The binder covers a mostly helical surface of its target, the antitoxin Xre/MbcA/ParS toxin-binding domain-containing protein from Galbibacter, where leucine, isoleucine and tyrosine side chains lie among polar and charged ones.

Target sequence: MNKELKELYLYGYKVFGDKTKFHLWLESKSSDLNGQTPASFLIKPYGIAILIGVLKKKEKNNQDIF

The starting design, an 89-residue minibinder and the first lead: PSELVLESLKKLVELVRGLKGIVDEEVVEKVATRFEEAIRKYSGAEEILEALKKTIKEDALPVVEHRGFGDLLLAVVDYIEKIAEAEAS

Predicted structure:
């Protein structure tokens, strides 16, 4: 849990560029999670790995400028 | 509390302790310890969850550099509360 959780936080801060935006994403319902909050996944089996995957998809979509 | 609710509460304590290095260790350990005390002290899910919310309001939310920490914990507690409510219906 601790290693994956640290990875999630480092990657989340990178993707959102702001601690407040990352935490707001964690507590907000997400269509990528069928209306569930990312926070609810933090205590589910494989939930942190799923969240890291969601963030990687978001980073890929944000890299379309060049 | 039910086995599922109790397991979820234990996972929440693991989550809090997993935030060492991201959140100050003294704050993390204080919150984790008070969560464990509440889980052991009360037999009902409602009483436990209310005590966890009180701990978050007292020890996590007032710390400016940790404001996201408190909001995150409230979101997880709300999820566990929904589990407990669903089992009671």
């Amino acid at each position: 849990m601790n290693k994956e959780l640290k990875e999630l936080y480092l990657y989340g801060y990178k993707v959102f560029g702001d601690k407040t935006k990352f935490h707001l994403w964690l507590e907000s319902k997400s269509s990528d999670l069928n209306g569930q909050t990312p926070a609810s996944f933090l205590i589910k089996p494989y939930g942190i790995a799923i969240l890291i995957g969601v963030l990687k998809k978001k980073e890929k979509n944000n890299q379309d400028i060049f | 509390p039910s086995e599922l609710v109790l397991e979820s509460l234990k996972k929440l304590v693991e989550l809090v302790r997993g935030l060492k290095g991201i959140v100050d260790e003294e704050v993390v350990e204080k919150v984790a310890t008070r969560f464990e005390e509440a889980i052991r002290k009360y037999s009902g899910a409602e009483e436990i969850l209310e005590a966890l919310k009180k701990t978050i309001k007292e020890d996590a939310l007032p710390v400016v550099e940790h404001r996201g920490f408190g909001d995150l914990l409230l979101a997880v507690v709300d999820y566990i509360e929904k589990i407990a409510e669903a089992e009671a219906s």

All structures and outcomes here are computed from models of the interface, not measured.

Problem. Binder Tyr79, on helix 4, packs against target Ser40, Ile43 and Lys44. Where does Y79R stand against the current lead in predicted binding?

Solution. Far behind, with no reliable pose. Arginine probably loses the ring's packing while bringing positive charge near target Lys44.

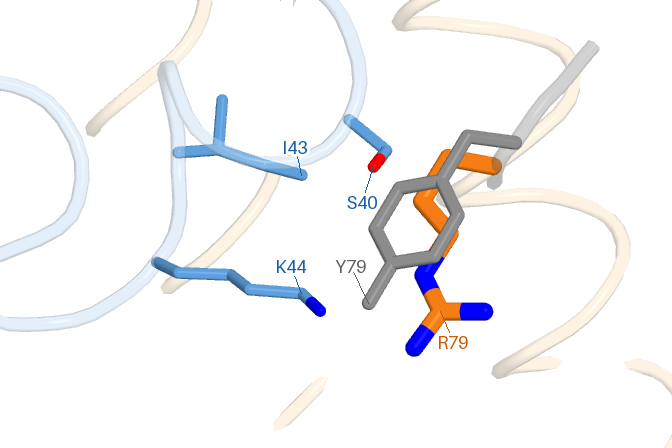
Y79R beside target Ser40, Ile43 and Lys44, with the old side chain gray, the new one orange and target residues blue. In every panel, a dashed line is a polar contact in that particular model; the description keeps to bonds found in a majority of the models.

Problem. Binder Leu15, on helix 1, rests on target Leu5 and Leu42. Is L15Y predicted to bind more strongly?

Solution. No, much more weakly, and its placement is uncertain. A large ring with a polar tip may fit poorly against these leucines.

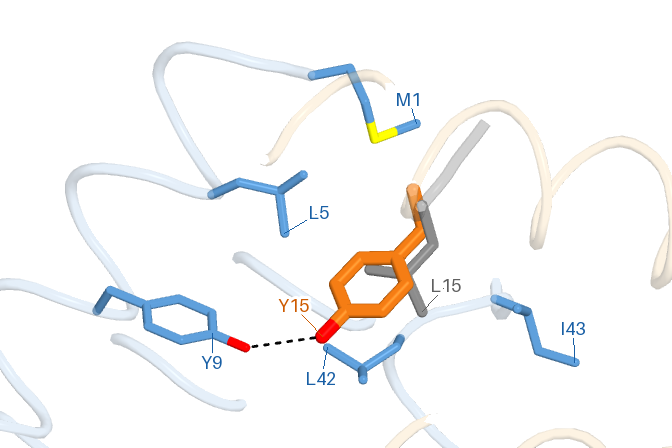
L15Y near target Leu5, Leu42 and Ile43.

Problem. Binder Glu14 packs on target Met1, and Leu15 on the two leucines. Is E14M with L15V a good idea for binding?

Solution. A bad one: predicted binding drops sharply and no dependable complex emerges. Valine may be too short, though either substitution could be responsible.

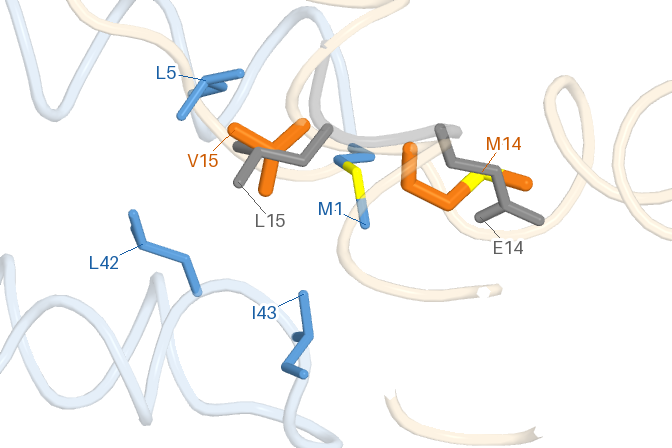
E14M and L15V laid onto the earlier pose, near target Met1, Leu5 and Leu42.

Problem. Binder Leu12 grazes target Ile43, while Val76 packs on Ala39 and Ile43. Would L12V with V76S give a stronger or weaker binder?

Solution. Far weaker in the prediction, without a settled pose. Serine may strip away nonpolar contact, and shortening Leu12 could also contribute.

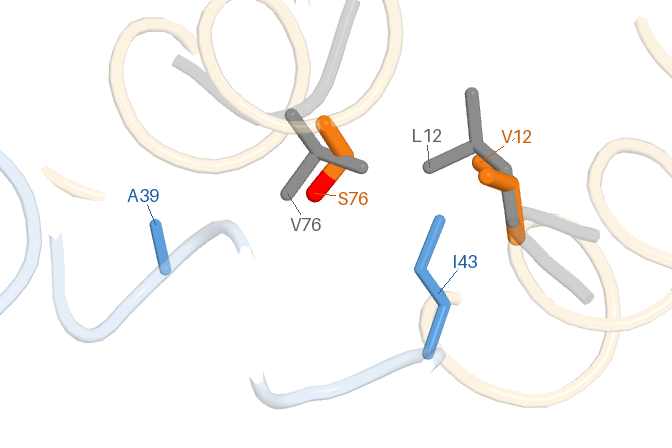
L12V and V76S with target Ala39 and Ile43.

Problem. Binder Gly68, on helix 4, scarcely reaches target His23. Where does G68A stand against the current lead?

Solution. Far behind in computed binding, with no trustworthy placement. So faint a contact does not explain the loss.

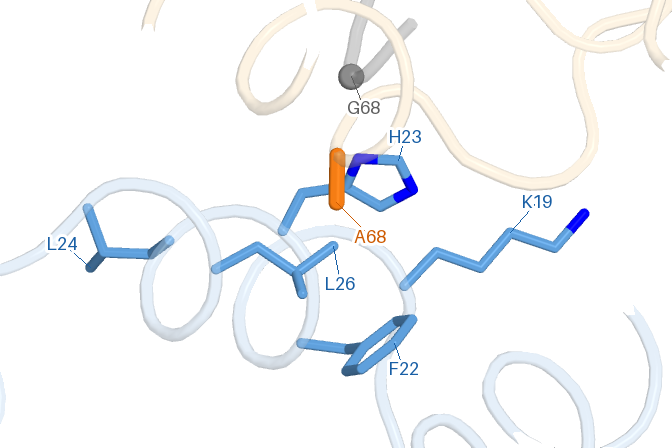
G68A laid onto the earlier pose, near target Lys19 and His23.

Problem. Starting from the same glycine at the edge of target His23, is G68E a stronger binder?

Solution. Yes, it is predicted to be much stronger, and it becomes the current lead. Glu68 packs on target Lys19 and His23, forms a salt bridge with Lys19 and hydrogen-bonds to Thr20. The gain likely comes from reach and charge, both of which alanine lacks.

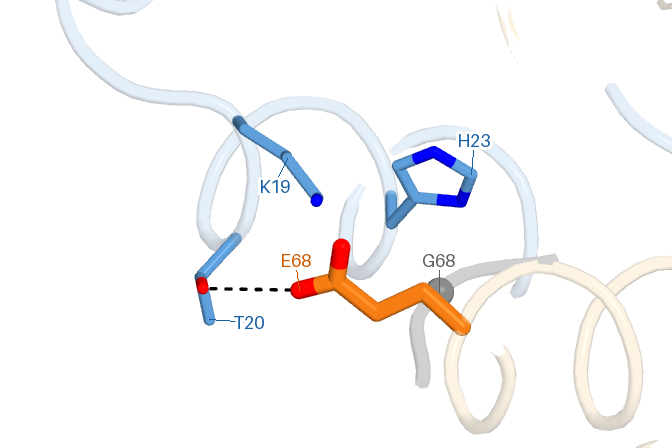
G68E with target Lys19, Thr20 and His23.

Problem. Binder Leu72, on helix 4, packs on target Leu26, Ala39 and Leu42. Is L72M a good or bad idea?

Solution. Neither: predicted binding holds steady, and leucine stays. Methionine packs on target Leu42 and makes a backbone hydrogen bond with Glu27. A flexible nonpolar chain seems an adequate stand-in.

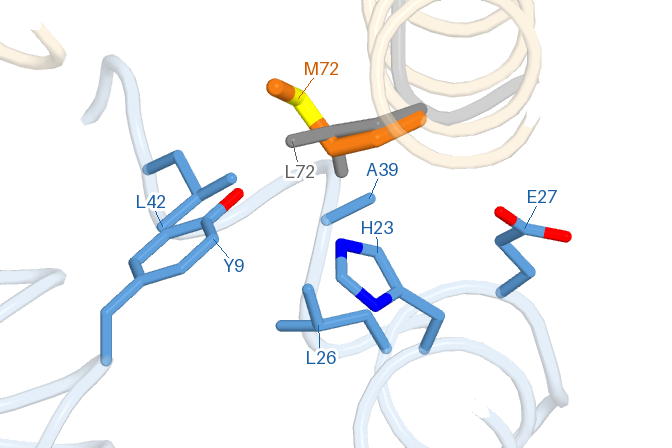
L72M among target Leu26, Glu27, Ala39 and Leu42.

Problem. Binder Gly18 lies lightly against target Asn2, Leu5 and Lys6, and Tyr79 covers Ser40, Ile43 and Lys44. Would you call G18S with Y79K stronger or weaker?

Solution. Much weaker, as modelled, and not reliably docked. Lysine may share arginine's drawbacks at 79, but serine's part cannot be separated out.

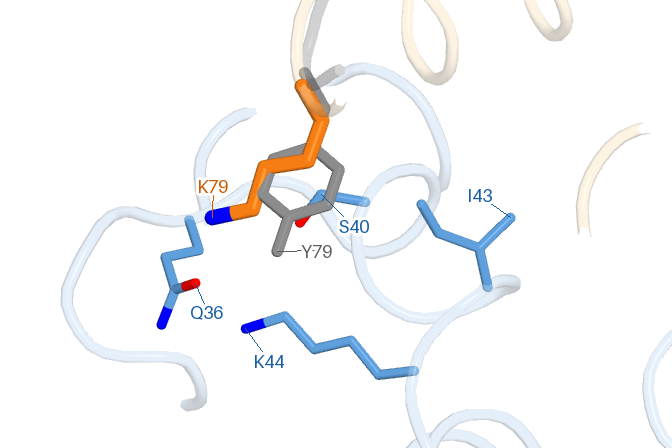
Y79K beside target Ser40, Ile43 and Lys44.

Problem. Binder Leu19, on helix 1, packs on target Leu5 and Tyr9. Where does L19F stand against the current lead?

Solution. Ahead in predicted binding, so it takes over. Phenylalanine keeps both partners, while binder Leu15 gains target Met1 and Ile43, and Gly18 gains a backbone hydrogen bond to Asn2. The broader ring may seat the helix more snugly.

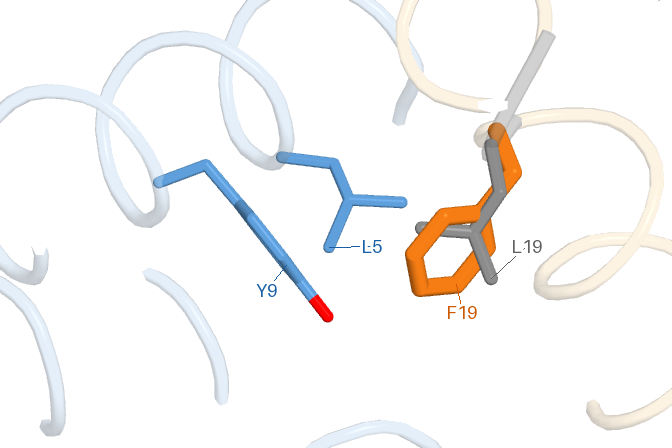
L19F against target Leu5 and Tyr9.

Problem. Binder Leu15 now touches target Met1, Leu5, Leu42 and Ile43, while Tyr79 keeps Ser40, Ile43 and Lys44. Is L15E with Y79L a stronger binder?

Solution. No, it is computed to be far weaker, with an unresolved pose. Burying a charge among nonpolar groups is probably costly, and losing the ring may add to that.

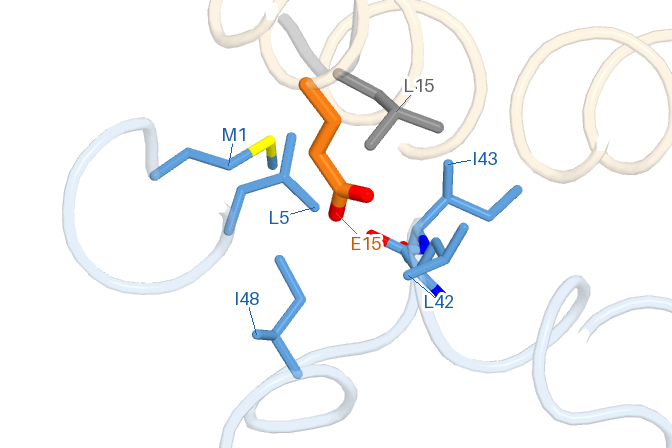
L15E laid onto the earlier pose, near target Met1, Leu5, Leu42 and Ile43.

Problem. Binder Gly21, in a loop, only brushes target Lys6. Is G21R a good idea?

Solution. No, expected binding falls steeply and the complex is doubtful. Arginine might repel Lys6, or the loop might need backbone angles that favor glycine.

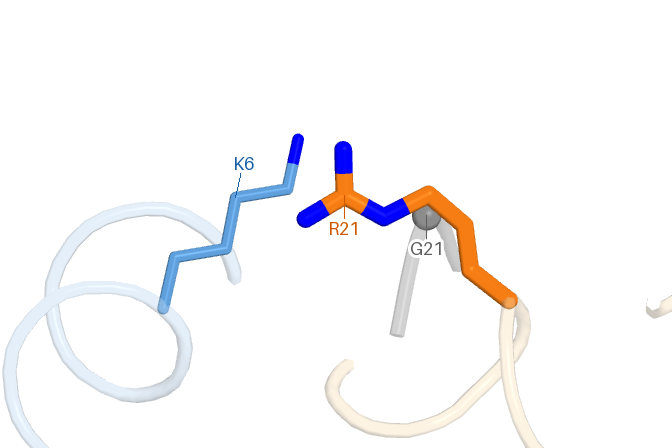
G21R laid onto the earlier pose, beside target Lys6.

Problem. Binder Lys20, in that loop, makes a backbone hydrogen bond with target Asn2. Leu72 makes one with Glu27 and packs on His23, Leu26, Ala39 and Leu42. Would K20A with L72Y bind more strongly or more weakly?

Solution. Far more weakly by prediction, with no convincing arrangement. Tyrosine may crowd a site that accepts methionine, although K20A could matter too.

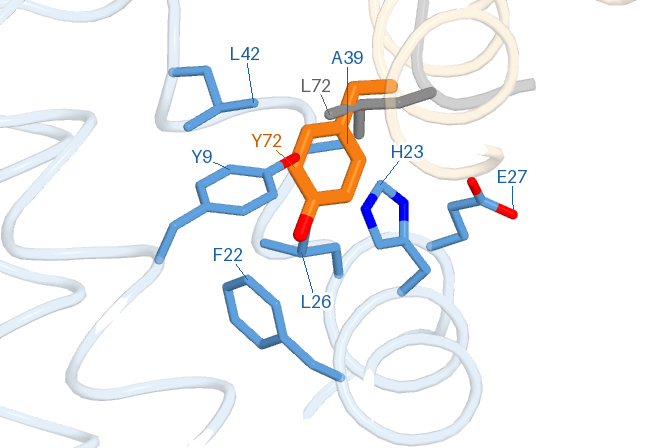
L72Y laid onto the earlier pose, among target His23, Leu26, Ala39 and Leu42.

Problem. Binder Gly18, on helix 1, hydrogen-bonds through its backbone to target Asn2. Where does G18F stand against the current lead?

Solution. Far behind in modelled binding. The ring packs on target Asn2, Leu5, Lys6 and Tyr9, but the hydrogen bonds from binder positions 18 and 20 to Asn2 vanish. Binder Leu15 also loses Met1, and Leu72 loses His23. The added bulk apparently displaces the binder, so new packing need not be a net gain.

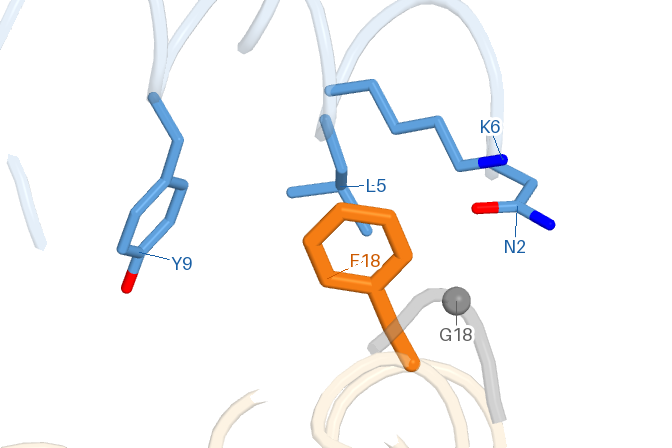
G18F against target Asn2, Leu5, Lys6 and Tyr9.

Problem. Binder Lys11, on helix 1, packs on target Ile43, and Gly18 bonds to Asn2. Is K11F with G18L a stronger binder?

Solution. No, the prediction is much weaker and the docking unreliable. Bulk at 18 is again a suspect, leaving the effect of K11F unknown.

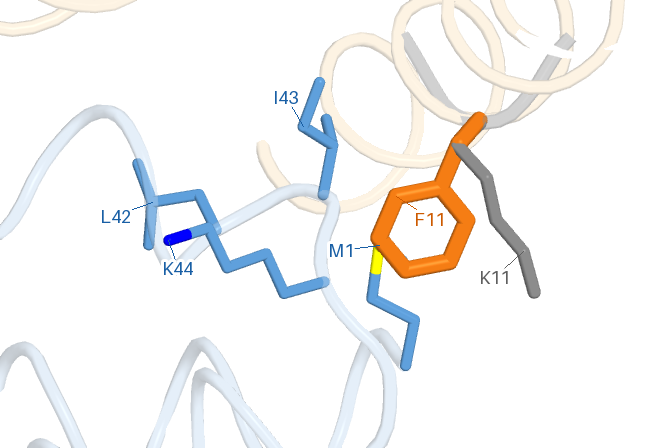
K11F laid onto the earlier pose, near target Leu42 and Ile43.

Problem. Binder Ser8 just reaches target Ile43, and Lys20 has its backbone bond to Asn2. Is S8F with K20N a good or bad idea?

Solution. Bad: computed binding drops a long way, leaving no credible pose. The earlier contacts do not reveal which substitution is responsible.

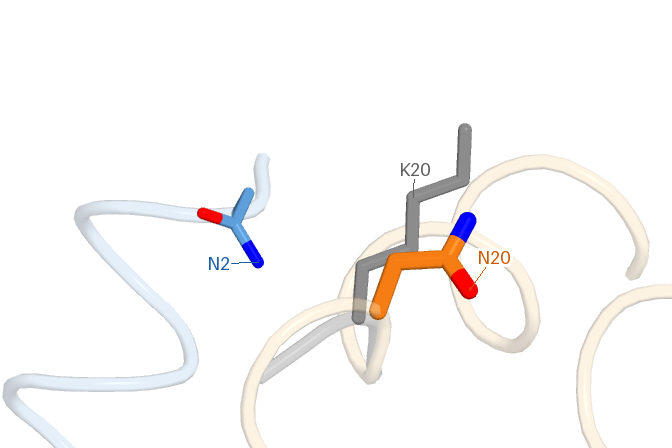
K20N laid onto the earlier pose, beside target Asn2.

Problem. Binder Glu14 lies on target Met1, and the loop residue Ile22 on Leu5, Lys6 and Tyr9. Would E14A with I22L be stronger or weaker?

Solution. Much weaker in the model, which cannot place it securely. Lost contact with Met1 or altered loop packing might contribute.

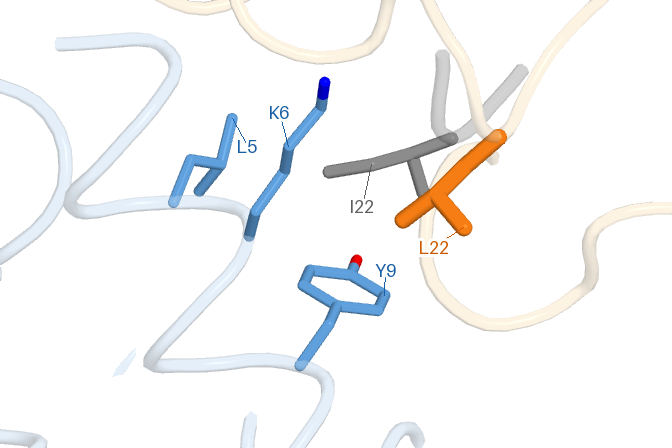
I22L laid onto the earlier pose, near target Leu5, Lys6 and Tyr9.

Problem. Binder Phe19 covers target Leu5 and Tyr9. Where does F19K stand against the current lead?

Solution. Far behind in predicted binding, and without a clear pose. This patch accommodates leucine and favors phenylalanine, so a charged chain probably covers it poorly.

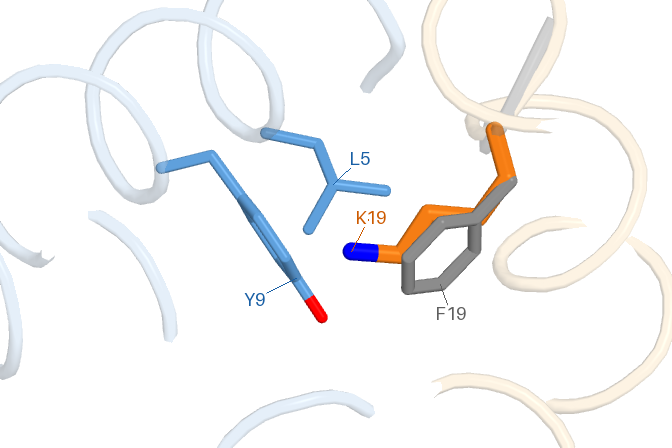
F19K laid onto the earlier pose, near target Leu5 and Tyr9.

Problem. On helix 4, binder Phe69 skims target His23, and Asp71 skims Glu27. Is F69W with D71N a stronger binder?

Solution. Yes, stronger by prediction, and it becomes the current lead. Both new residues still make only marginal contact, while binder Glu68 gains packing on target Thr20. Asparagine may ease repulsion from Glu27, or tryptophan may adjust the helix; neither can be credited alone.

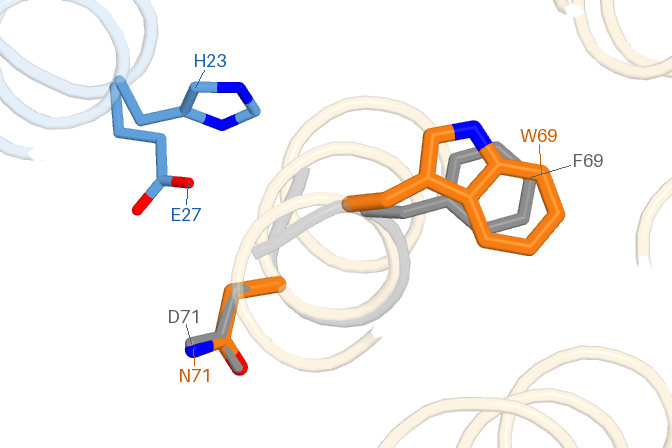
F69W and D71N near target His23 and Glu27.

Problem. Binder Leu15 packs on target Leu5, Leu42 and Ile43, and Ile22 on Leu5, Lys6 and Tyr9. Is L15I with I22L a good idea?

Solution. It makes little difference to predicted binding, and the current lead stays. Ile15 packs on target Met1 and Leu42, while Leu22 keeps all three partners. Similar size and chemistry probably explain the tolerance. This also casts suspicion on E14A in the earlier pairing with I22L, though the surrounding sequence differs.

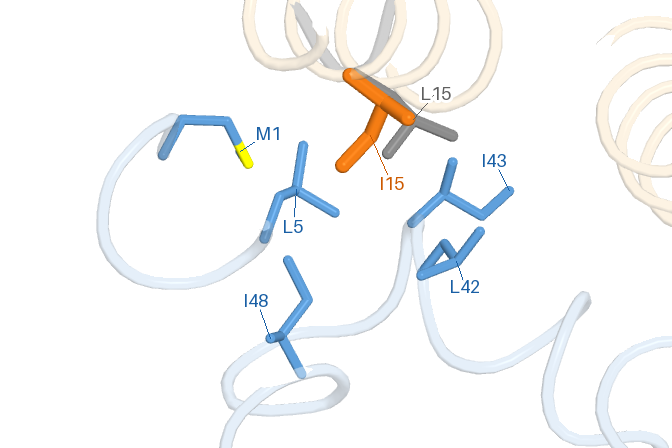
L15I among target Met1, Leu5, Leu42 and Ile43.

The best design carries G68E, L19F, F69W and D71N. It has a confidently modelled interface and is predicted to bind far better than the start.

Final sequence: PSELVLESLKKLVELVRGFKGIVDEEVVEKVATRFEEAIRKYSGAEEILEALKKTIKEDALPVVEHREWGNLLLAVVDYIEKIAEAEAS

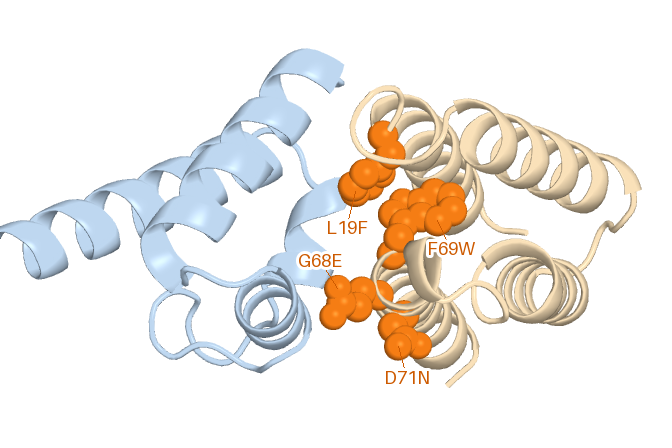
The final complex, with the target pale blue, the binder pale orange and side chains that differ from the start as orange spheres.

The predictions favor nonpolar coverage of this target, with a polar anchor beside it. On helix 1 and the following loop, that means phenylalanine at binder position 19 over target Leu5 and Tyr9, and leucine or isoleucine at 15 and 22. On helix 4, it means leucine or methionine at 72 against target Leu42, with Val76, Tyr79 and Ile80 gathered around target Ile43, which binder Lys11 also touches. The anchor is binder Glu68, reaching target Lys19, Thr20 and His23. Trp69 and Asn71 are favored as a pair.

The predictions also favor keeping binder Gly18 and Gly21, along with the backbone hydrogen bonds to target Asn2. They argue against bulk at 18, tyrosine at 15, alanine at 68, and positive charge at 19, 21 or 79. Replacing Glu14, Lys20 or Val76, or putting tyrosine at 72, also warrants caution, though that evidence comes only from paired substitutions.